The nanobody covers a surface of lysozyme, an enzyme that cleaves bacterial cell walls, where strands and their connecting loops meet several helices. This surface mixes aromatic and aliphatic side chains with charged groups and exposed backbone.

The target sequence is: MFKPIAILLLVVAGSFARQINNEGLKLIKSFEGFRANFYKDAVGIKTIGYGHACHANDCSHIHPPITEAQGSALLLKDLVSYENCVEKFVHLDDDKFAAMVSFVYNLGCGSLTQSTIGKYLRQHNYRGAAGQFHLWVHAGGKVLQGLVRRRNAERTLFCKSGGC

The starting binder is: EVQVVESGGGLVQPGGSLRLSCAASGFPPGTPIYAYGWYRQAPGNQHERVAIIANRDVTFYPDSVKGRFTISRDNAKNTGYLQMNSLKSEDTAVYYCATAVLLSKFEAKKYWGQGTQVTVSS

Predicted structure:
Amino acid sequence: MFKPIAILLLVVAGSFARQINNEGLKLIKSFEGFRANFYKDAVGIKTIGYGHACHANDCSHIHPPITEAQGSALLLKDLVSYENCVEKFVHLDDDKFAAMVSFVYNLGCGSLTQSTIGKYLRQHNYRGAAGQFHLWVHAGGKVLQGLVRRRNAERTLFCKSGGC
Amino acid sequence: EVQVVESGGGLVQPGGSLRLSCAASGFPPGTPIYAYGWYRQAPGNQHERVAIIANRDVTFYPDSVKGRFTISRDNAKNTGYLQMNSLKSEDTAVYYCATAVLLSKFEAKKYWGQGTQVTVSS
Repeated sequence: MFKPIAILLLVVAGSFARQINNEGLKLIKSFEGFRANFYKDAVGIKTIGYGHACHANDCSHIHPPITEAQGSALLLKDLVSYENCVEKFVHLDDDKFAAMVSFVYNLGCGSLTQSTIGKYLRQHNYRGAAGQFHLWVHAGGKVLQGLVRRRNAERTLFCKSGGC
Repeated sequence: EVQVVESGGGLVQPGGSLRLSCAASGFPPGTPIYAYGWYRQAPGNQHERVAIIANRDVTFYPDSVKGRFTISRDNAKNTGYLQMNSLKSEDTAVYYCATAVLLSKFEAKKYWGQGTQVTVSS
């Protein structure tokens, strides 16, 4: 039976969100890291998987240890609002879309909608937008090498299909 | 330098409402604020965290304010908000905003405001 994609599209007609490609998903997973058991994030919020935060500490439906596949499923659900944020703001090719979803997943949607990178994207100035990634590397008043590596990987993905 | 400034405090009758604002400025460009937290301290008491909004807009409230207080933020303005409804005399305190910026996956640096007085009195 040839049409699983067509059946999926028909089932969610007119409401199905755009999803990042597999390379974008692998990029996000590599920087978020996987935890099979609950942990506390930097401000004490109960967290699991690829950074899935438990609202009101309520993850009663999650039974650790979780598998990588279960963590990936949580991540895919968490990404929907960020995928919608990027797609609503600007339409990009699949590689640029995935890079920007990783960017806003890490930094929040405002990092796109209220920034010079967002301005360049709406102007179709992809070279200019690519040149902005390296500016988003600070935490606590310091450059963090983990953010430098993440921004570099995101820029590489952003530029994979050209236009930089 | 980083500044955190609260506003919106004041005198209100029991059952009333107030909206607090927390304006953060002075961060280097491209520094995302990871979380806003509201804390209060009444005379003779320790600090109590009454709201936090953190990663991916996850929120938490202690039972003492749950259902009455709502935290929110506007990342474009680097501003956090606390809507306080159905205020009681026991809500009387100095309210402090803290912003948090990640130093690592497990550690954040907090920046504190100077506080704003909330008084609930007849």

Each mutant in this ranked series is made from the current lead and compared with it. All structures are computer models, and all binding effects are predicted from them rather than measured. Numbering runs sequentially along each chain and follows no antibody scheme.

## Mutant D57H

Binder Asp57, in CDR2, only grazes target His55. Assessed against the current lead, D57H is predicted to bind about equally well. The histidine finds no steady partner, binder Ile52 leaves target Val43, and binder Arg56 loses its polar bonds to target Glu32 and Tyr105, apparently at little cost.

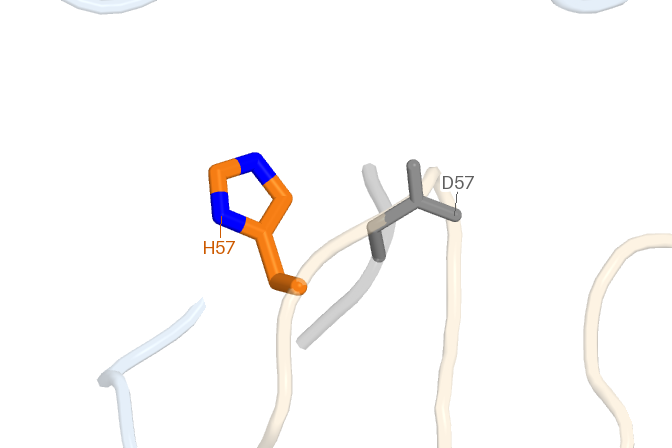
D57H is shown with the old side chain gray and the new one orange; target residues, blue in other close-ups, are too distant to appear. Each close-up shows one of several predicted models, with close polar atoms joined by dashes; the text counts only contacts that most of the models share.

## Mutant R56W

Binder Arg56, in CDR2, forms a salt bridge with target Glu32, lies against Tyr82 and Tyr105, and hydrogen-bonds to the latter. With R56W applied, predicted binding is reduced. No reliable pose emerges, so a poor fit of the rigid, bulky ring is only a conjecture.

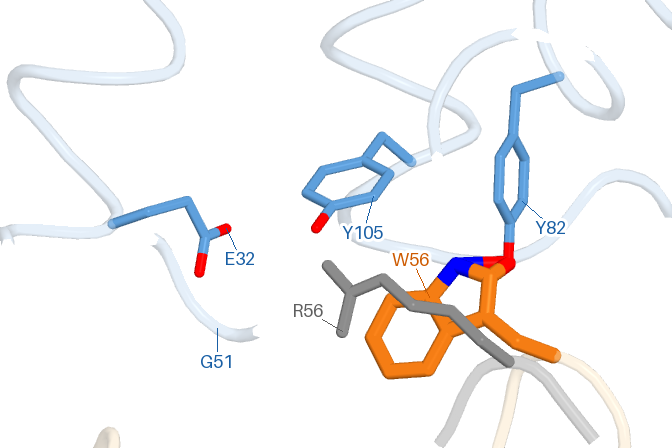
R56W is shown with target Glu32, Gly51, Tyr82 and Tyr105.

## Mutant P28T

Binder Pro28, in CDR1, brushes target Gly141. Carrying P28T, the binder is predicted to differ little from the current lead. Threonine rests against target His138, a contact that seems to add little.

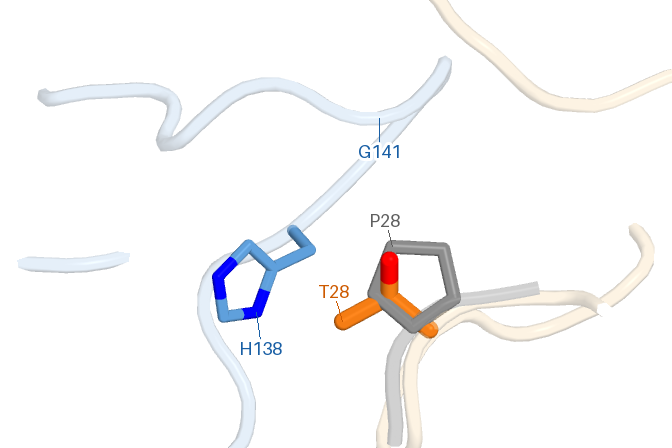
P28T is shown beside target His138 and Gly141.

## Mutant G30H

Binder Gly30, in CDR1, scarcely reaches target Leu135, Trp136 and His138. G30H is expected to improve binding greatly, and this mutant becomes the current lead. Histidine packs against target Leu135 and Trp136, its ring probably covering hydrophobic surface that glycine, having no side chain, leaves exposed.

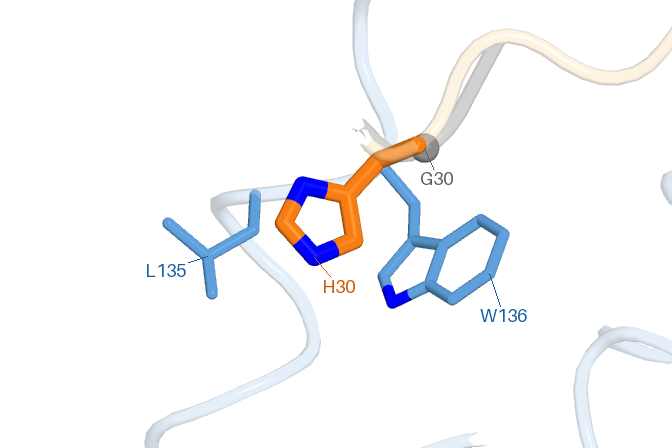
G30H is shown beside target Leu135 and Trp136.

## Mutant T59D, V101L, F106Y

Binder Thr59, in CDR2, makes backbone hydrogen bonds to target His55 and Ala56. In CDR3, Val101 grazes target Ala139 and Gly140, while Phe106 lies against target Arg35 and Tyr39. In simulations, the mutant combining T59D, V101L and F106Y binds about as favorably as the current lead.

Binder Asp59 hydrogen-bonds to target His55 but loses Ala56, and binder Leu101 has no steady partner. Binder Tyr106 hydrogen-bonds to target Arg35 and retains Tyr39. Elsewhere, binder Pro32 gains target Trp136, while binder Phe60 leaves target Ala56. Gains and losses may cancel.

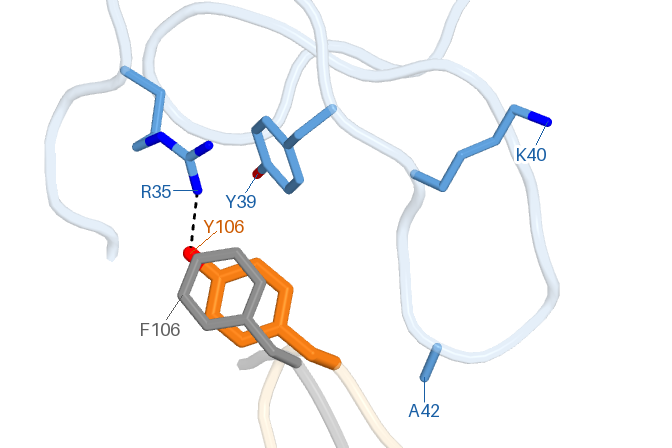
F106Y is shown with target Arg35, Tyr39, Lys40 and Ala42.

## Mutant T31P

Binder Thr31, in CDR1, lightly touches target His138, Ala139 and Gly140. The binder with T31P is a far weaker predicted hit than the current lead. Proline settles against target His138, and binder Phe106 leaves target Arg35. These changes hardly explain so large a loss; proline may constrain the loop unfavorably beside binder His30.

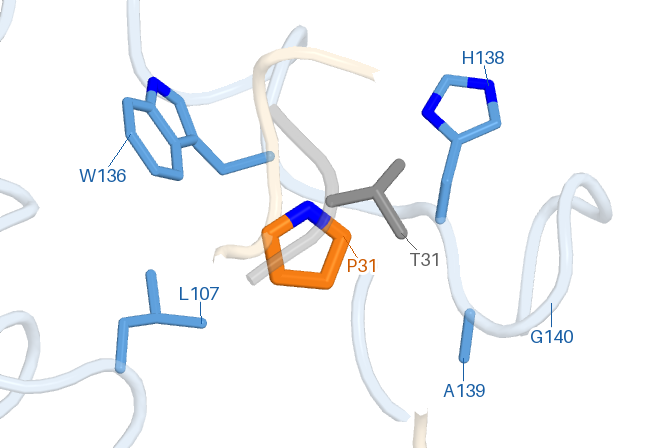
T31P is shown with target Leu107, Trp136, His138, Ala139 and Gly140.

## Mutant P32E, S104R, E107K

Binder Pro32, in CDR1, rests on target Leu107, while Ser104 and Glu107, in CDR3, skim target Ala42. Compared with the current lead, the mutant bearing P32E, S104R and E107K is computed to bind far worse. Its pose is too uncertain to assign contacts. A carboxylate beside leucine or the added positive charge in CDR3 could be responsible, but neither is isolated.

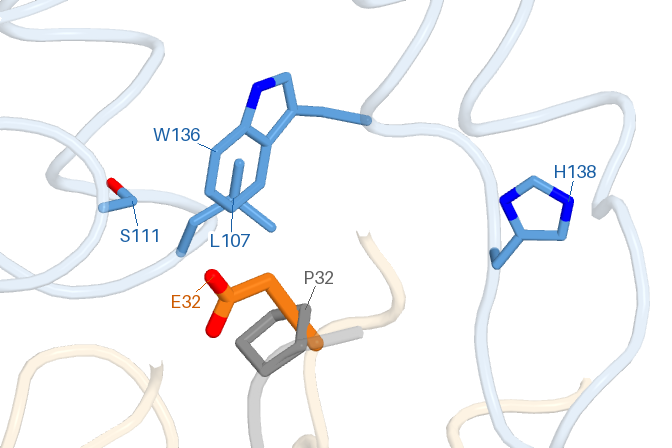
P32E is shown with target Leu107, Ser111, Trp136 and His138.

## Mutant R56M

Binder Arg56 pairs with target Glu32, contacts Tyr82 and Tyr105, and hydrogen-bonds to the latter's backbone. With R56M applied, predicted binding is maintained. Methionine retains only target Tyr82, to which binder Asn55 now hydrogen-bonds, and binder Phe60 leaves target Ala56. A flexible, unbranched side chain may suffice here even without a charge.

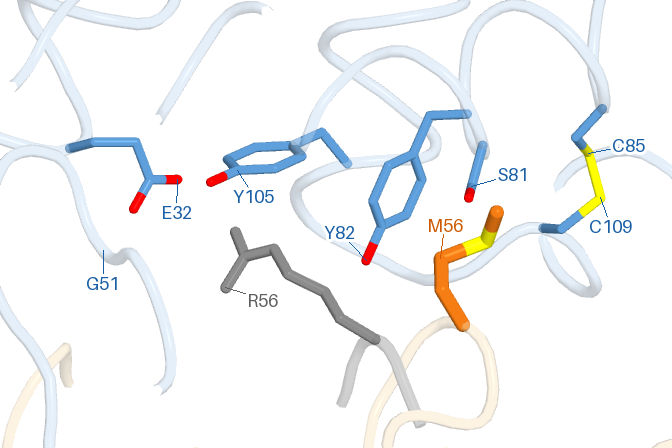
R56M is shown among target residues including Glu32, Tyr82 and Tyr105.

## Mutant F60N

Binder Phe60, in CDR2, lies against target Ala56 and Asn57. Carrying F60N, the nanobody is predicted to bind more strongly, and the mutation is carried forward with G30H. Asparagine keeps the contact with target Asn57 and hydrogen-bonds to the backbone of target Cys54. A small amide probably suits this exposed backbone better than a phenyl ring does.

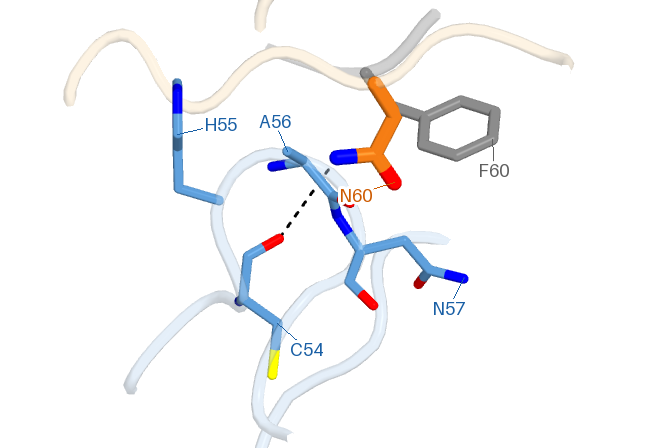
F60N is shown with target Cys54, His55, Ala56 and Asn57.

## Mutant R56L, D57G, L103N

In the current lead, binder Arg56 contacts target Tyr82 and Tyr105, bonding to the latter's backbone. Binder Asp57 grazes target His55, and Leu103, in CDR3, brushes target Ala139, Gly140 and Leu144. Together, R56L, D57G and L103N are expected to weaken binding greatly.

Leucine keeps both tyrosine contacts, the binder backbone at positions 55 and 56 bonds to target Tyr82, and the new glycine and asparagine remain marginal. Binder Lys105, however, loses target Glu32, Tyr39 and Ala42, suggesting that the combination unsettles CDR3.

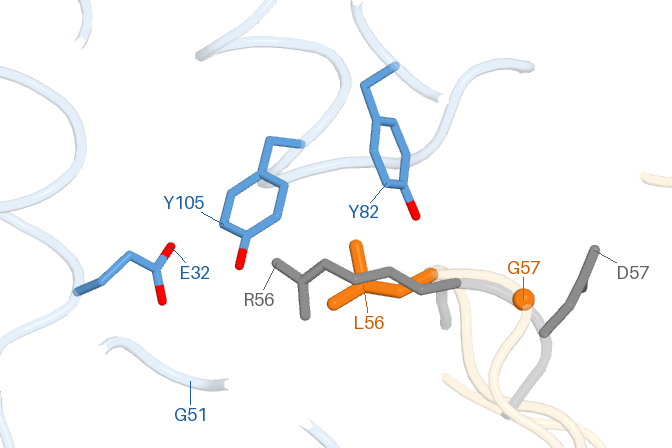
R56L and D57G are shown with target Glu32, Gly51, Tyr82 and Tyr105.

## Mutant H30M, V58Y, E107M

Binder His30 covers target Leu135 and Trp136; Val58, in CDR2, sits against target Ile45, Ala53 and His55; and binder Glu107 skims target Ala42. In simulations, the mutant with H30M, V58Y and E107M binds far less favorably than the current lead.

Both methionines keep their predecessors' contacts, while tyrosine exchanges target Ala53 for Cys54. Binder Thr59 and Asn60 lose their hydrogen bonds to the target backbone at Ala56 and Cys54. The larger ring may displace this stretch of CDR2, although the other mutations could contribute.

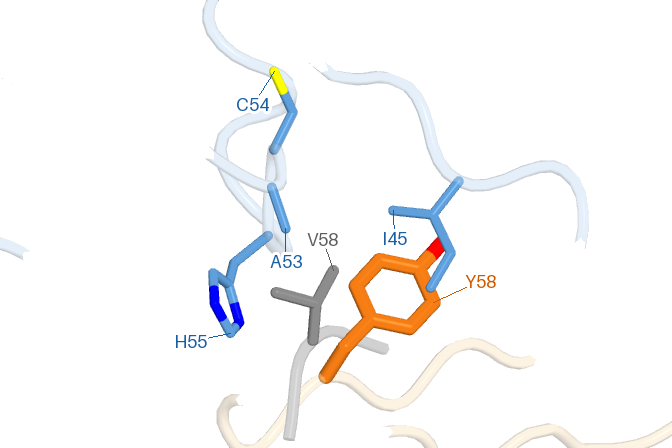
V58Y is shown with target Ile45, Ala53, Cys54 and His55.

## Mutant K105Y

Binder Lys105, in CDR3, hydrogen-bonds to the target backbone at Glu32 and Ala42 and lies along target Tyr39, near the like charge of Arg35. The binder with K105Y is a weaker predicted hit than the current lead. Tyrosine keeps only the bond to target Glu32. Losing the other contacts apparently outweighs both the removal of repulsion and a new backbone bond between binder Leu102 and target Gly140.

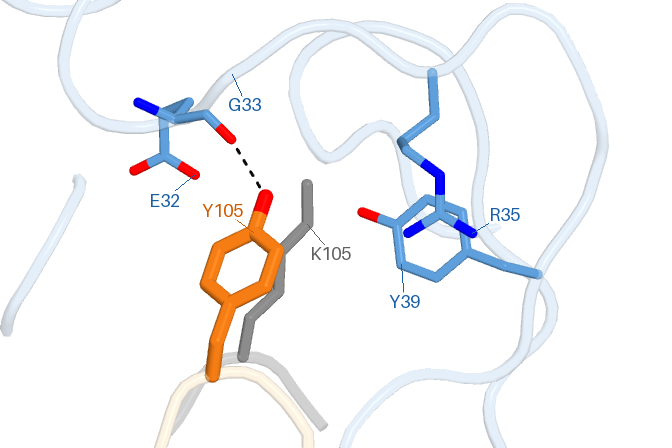
K105Y is shown with target Glu32, Gly33, Arg35 and Tyr39.

## Mutant R56L

Here R56L alone replaces the binder arginine that contacts target Tyr82 and Tyr105. Against the current lead, its computed binding is worse. Leucine touches target Asp78 and both tyrosines, and binder Asn55 and the leucine backbone bond to target Tyr82, but the bond to the target Tyr105 backbone disappears.

Since methionine also loses that bond yet is tolerated in an earlier lead, leucine's branched shape is the likelier problem. The larger loss when D57G and L103N accompany it suggests that at least one of them adds a penalty.

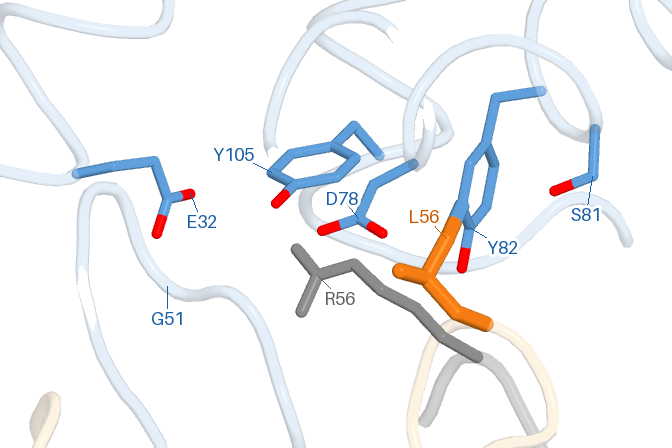
R56L is shown among target residues including Asp78, Tyr82 and Tyr105.

## Mutant V58Y, N60E, K109T

Binder Val58 contacts target Ile45, Ala53 and His55, binder Asn60 engages target Cys54 and Asn57, and Lys109, in CDR3, has no steady partner. With V58Y, N60E and K109T applied, predicted binding is sharply reduced.

Tyrosine adds packing and a hydrogen bond at target Cys54, and the binder Arg56 backbone bonds to target Tyr82. Neither glutamate nor the new threonine makes lasting contact, however, and binder Thr59 again loses target Ala56. This loss in both V58Y mutants casts suspicion on the tyrosine without isolating it.

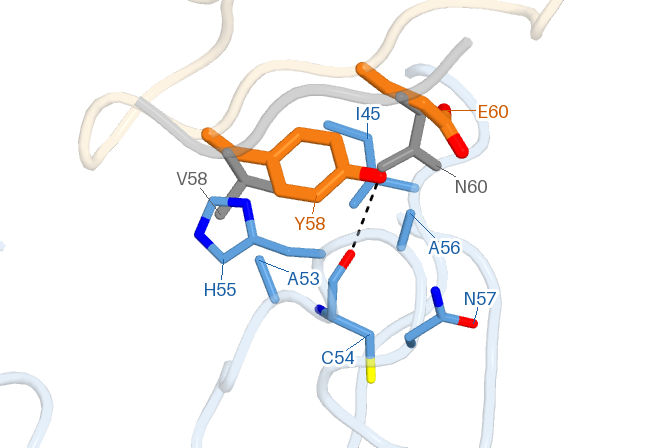
V58Y and N60E are shown with target Ile45 and Ala53 through Asn57.

## Mutant P32Y, N55T, V101S

Binder Pro32 rests on target Leu107; Asn55, in CDR2, brushes target Tyr82, Tyr105, Asn106 and Gly108; and binder Val101 grazes target Gly140. Carrying P32Y, N55T and V101S, the binder is predicted to be comparable to the current lead.

Tyrosine retains target Leu107, threonine has no steady partner, and serine meets target Ala139. Binder Pro28 gains target His138 and Gly141, and binder Lys109 gains target Gly140. These extra contacts seem to bring no net benefit.

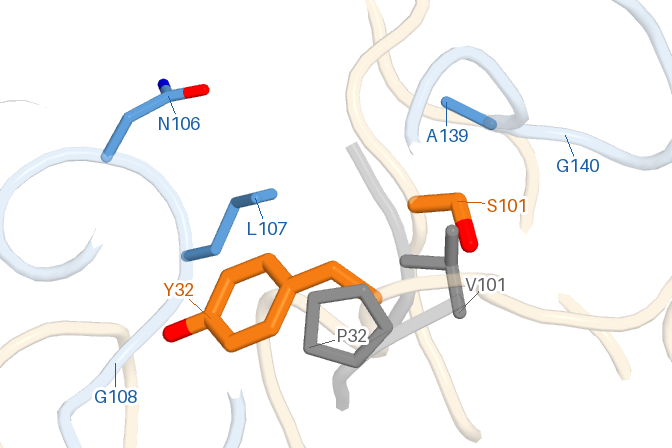
P32Y and V101S are shown among target residues including Leu107, Ala139 and Gly140.

## Mutant P32L, L102Q, K110Y

Binder Pro32 contacts target Leu107. In CDR3, Leu102 skims target Ala42 and Ala139, while binder Lys110 lacks a steady partner. P32L, L102Q and K110Y are together expected to improve binding, and all are kept.

Leucine lies against target Leu107, glutamine grazes target Ala42, Ala139 and Leu144, and tyrosine brushes target Ala42 and Val43. Binder Phe106 leaves target Arg35. Better hydrophobic packing is plausible, but the contacts do not clearly explain the gain, and no single mutation can be credited.

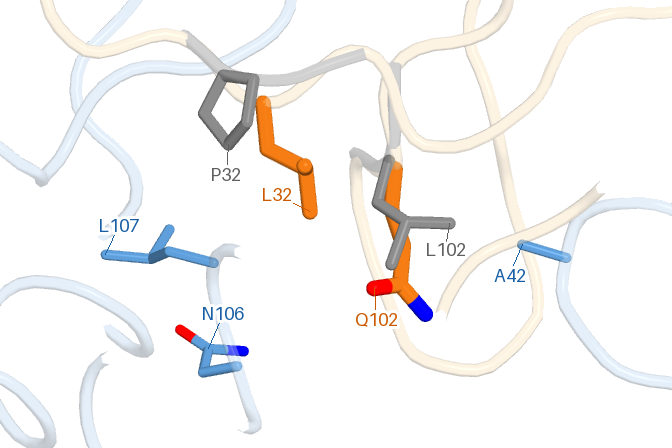
L102Q and P32L are shown with target Ala42, Asn106 and Leu107.

## The resulting interface

The best design overall carries G30H, P32L, F60N, L102Q and K110Y. Its interface is confidently modelled, and its predicted binding is far better than that of the starting binder.

Its sequence is: EVQVVESGGGLVQPGGSLRLSCAASGFPPHTLIYAYGWYRQAPGNQHERVAIIANRDVTNYPDSVKGRFTISRDNAKNTGYLQMNSLKSEDTAVYYCATAVQLSKFEAKYYWGQGTQVTVSS

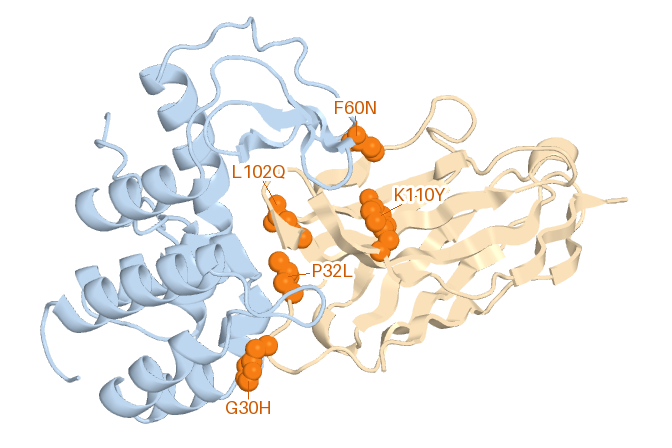
The final complex is shown with the target pale blue, the binder pale orange, and side chains that differ from the start as orange spheres.

In CDR1, the predictions favor histidine at position 30 to cover target Leu135 and Trp136, and a hydrophobic residue at 32 against target Leu107. In CDR2, they favor a long, unbranched side chain at 56, a compact valine at 58, and asparagine at 60, which joins the binder backbone at 59 in bonding to the target backbone. In CDR3, lysine at 105 is preferred to tyrosine. Binder Tyr34, Ala35, Arg49 and Ile52 also gather around target Val43, though no mutant tests them.

The predictions disfavor proline at binder position 31 and tryptophan or leucine at 56. Less certainly, because the evidence comes from combined mutations, they disfavor tyrosine at 58 and glutamate at 32 or 60.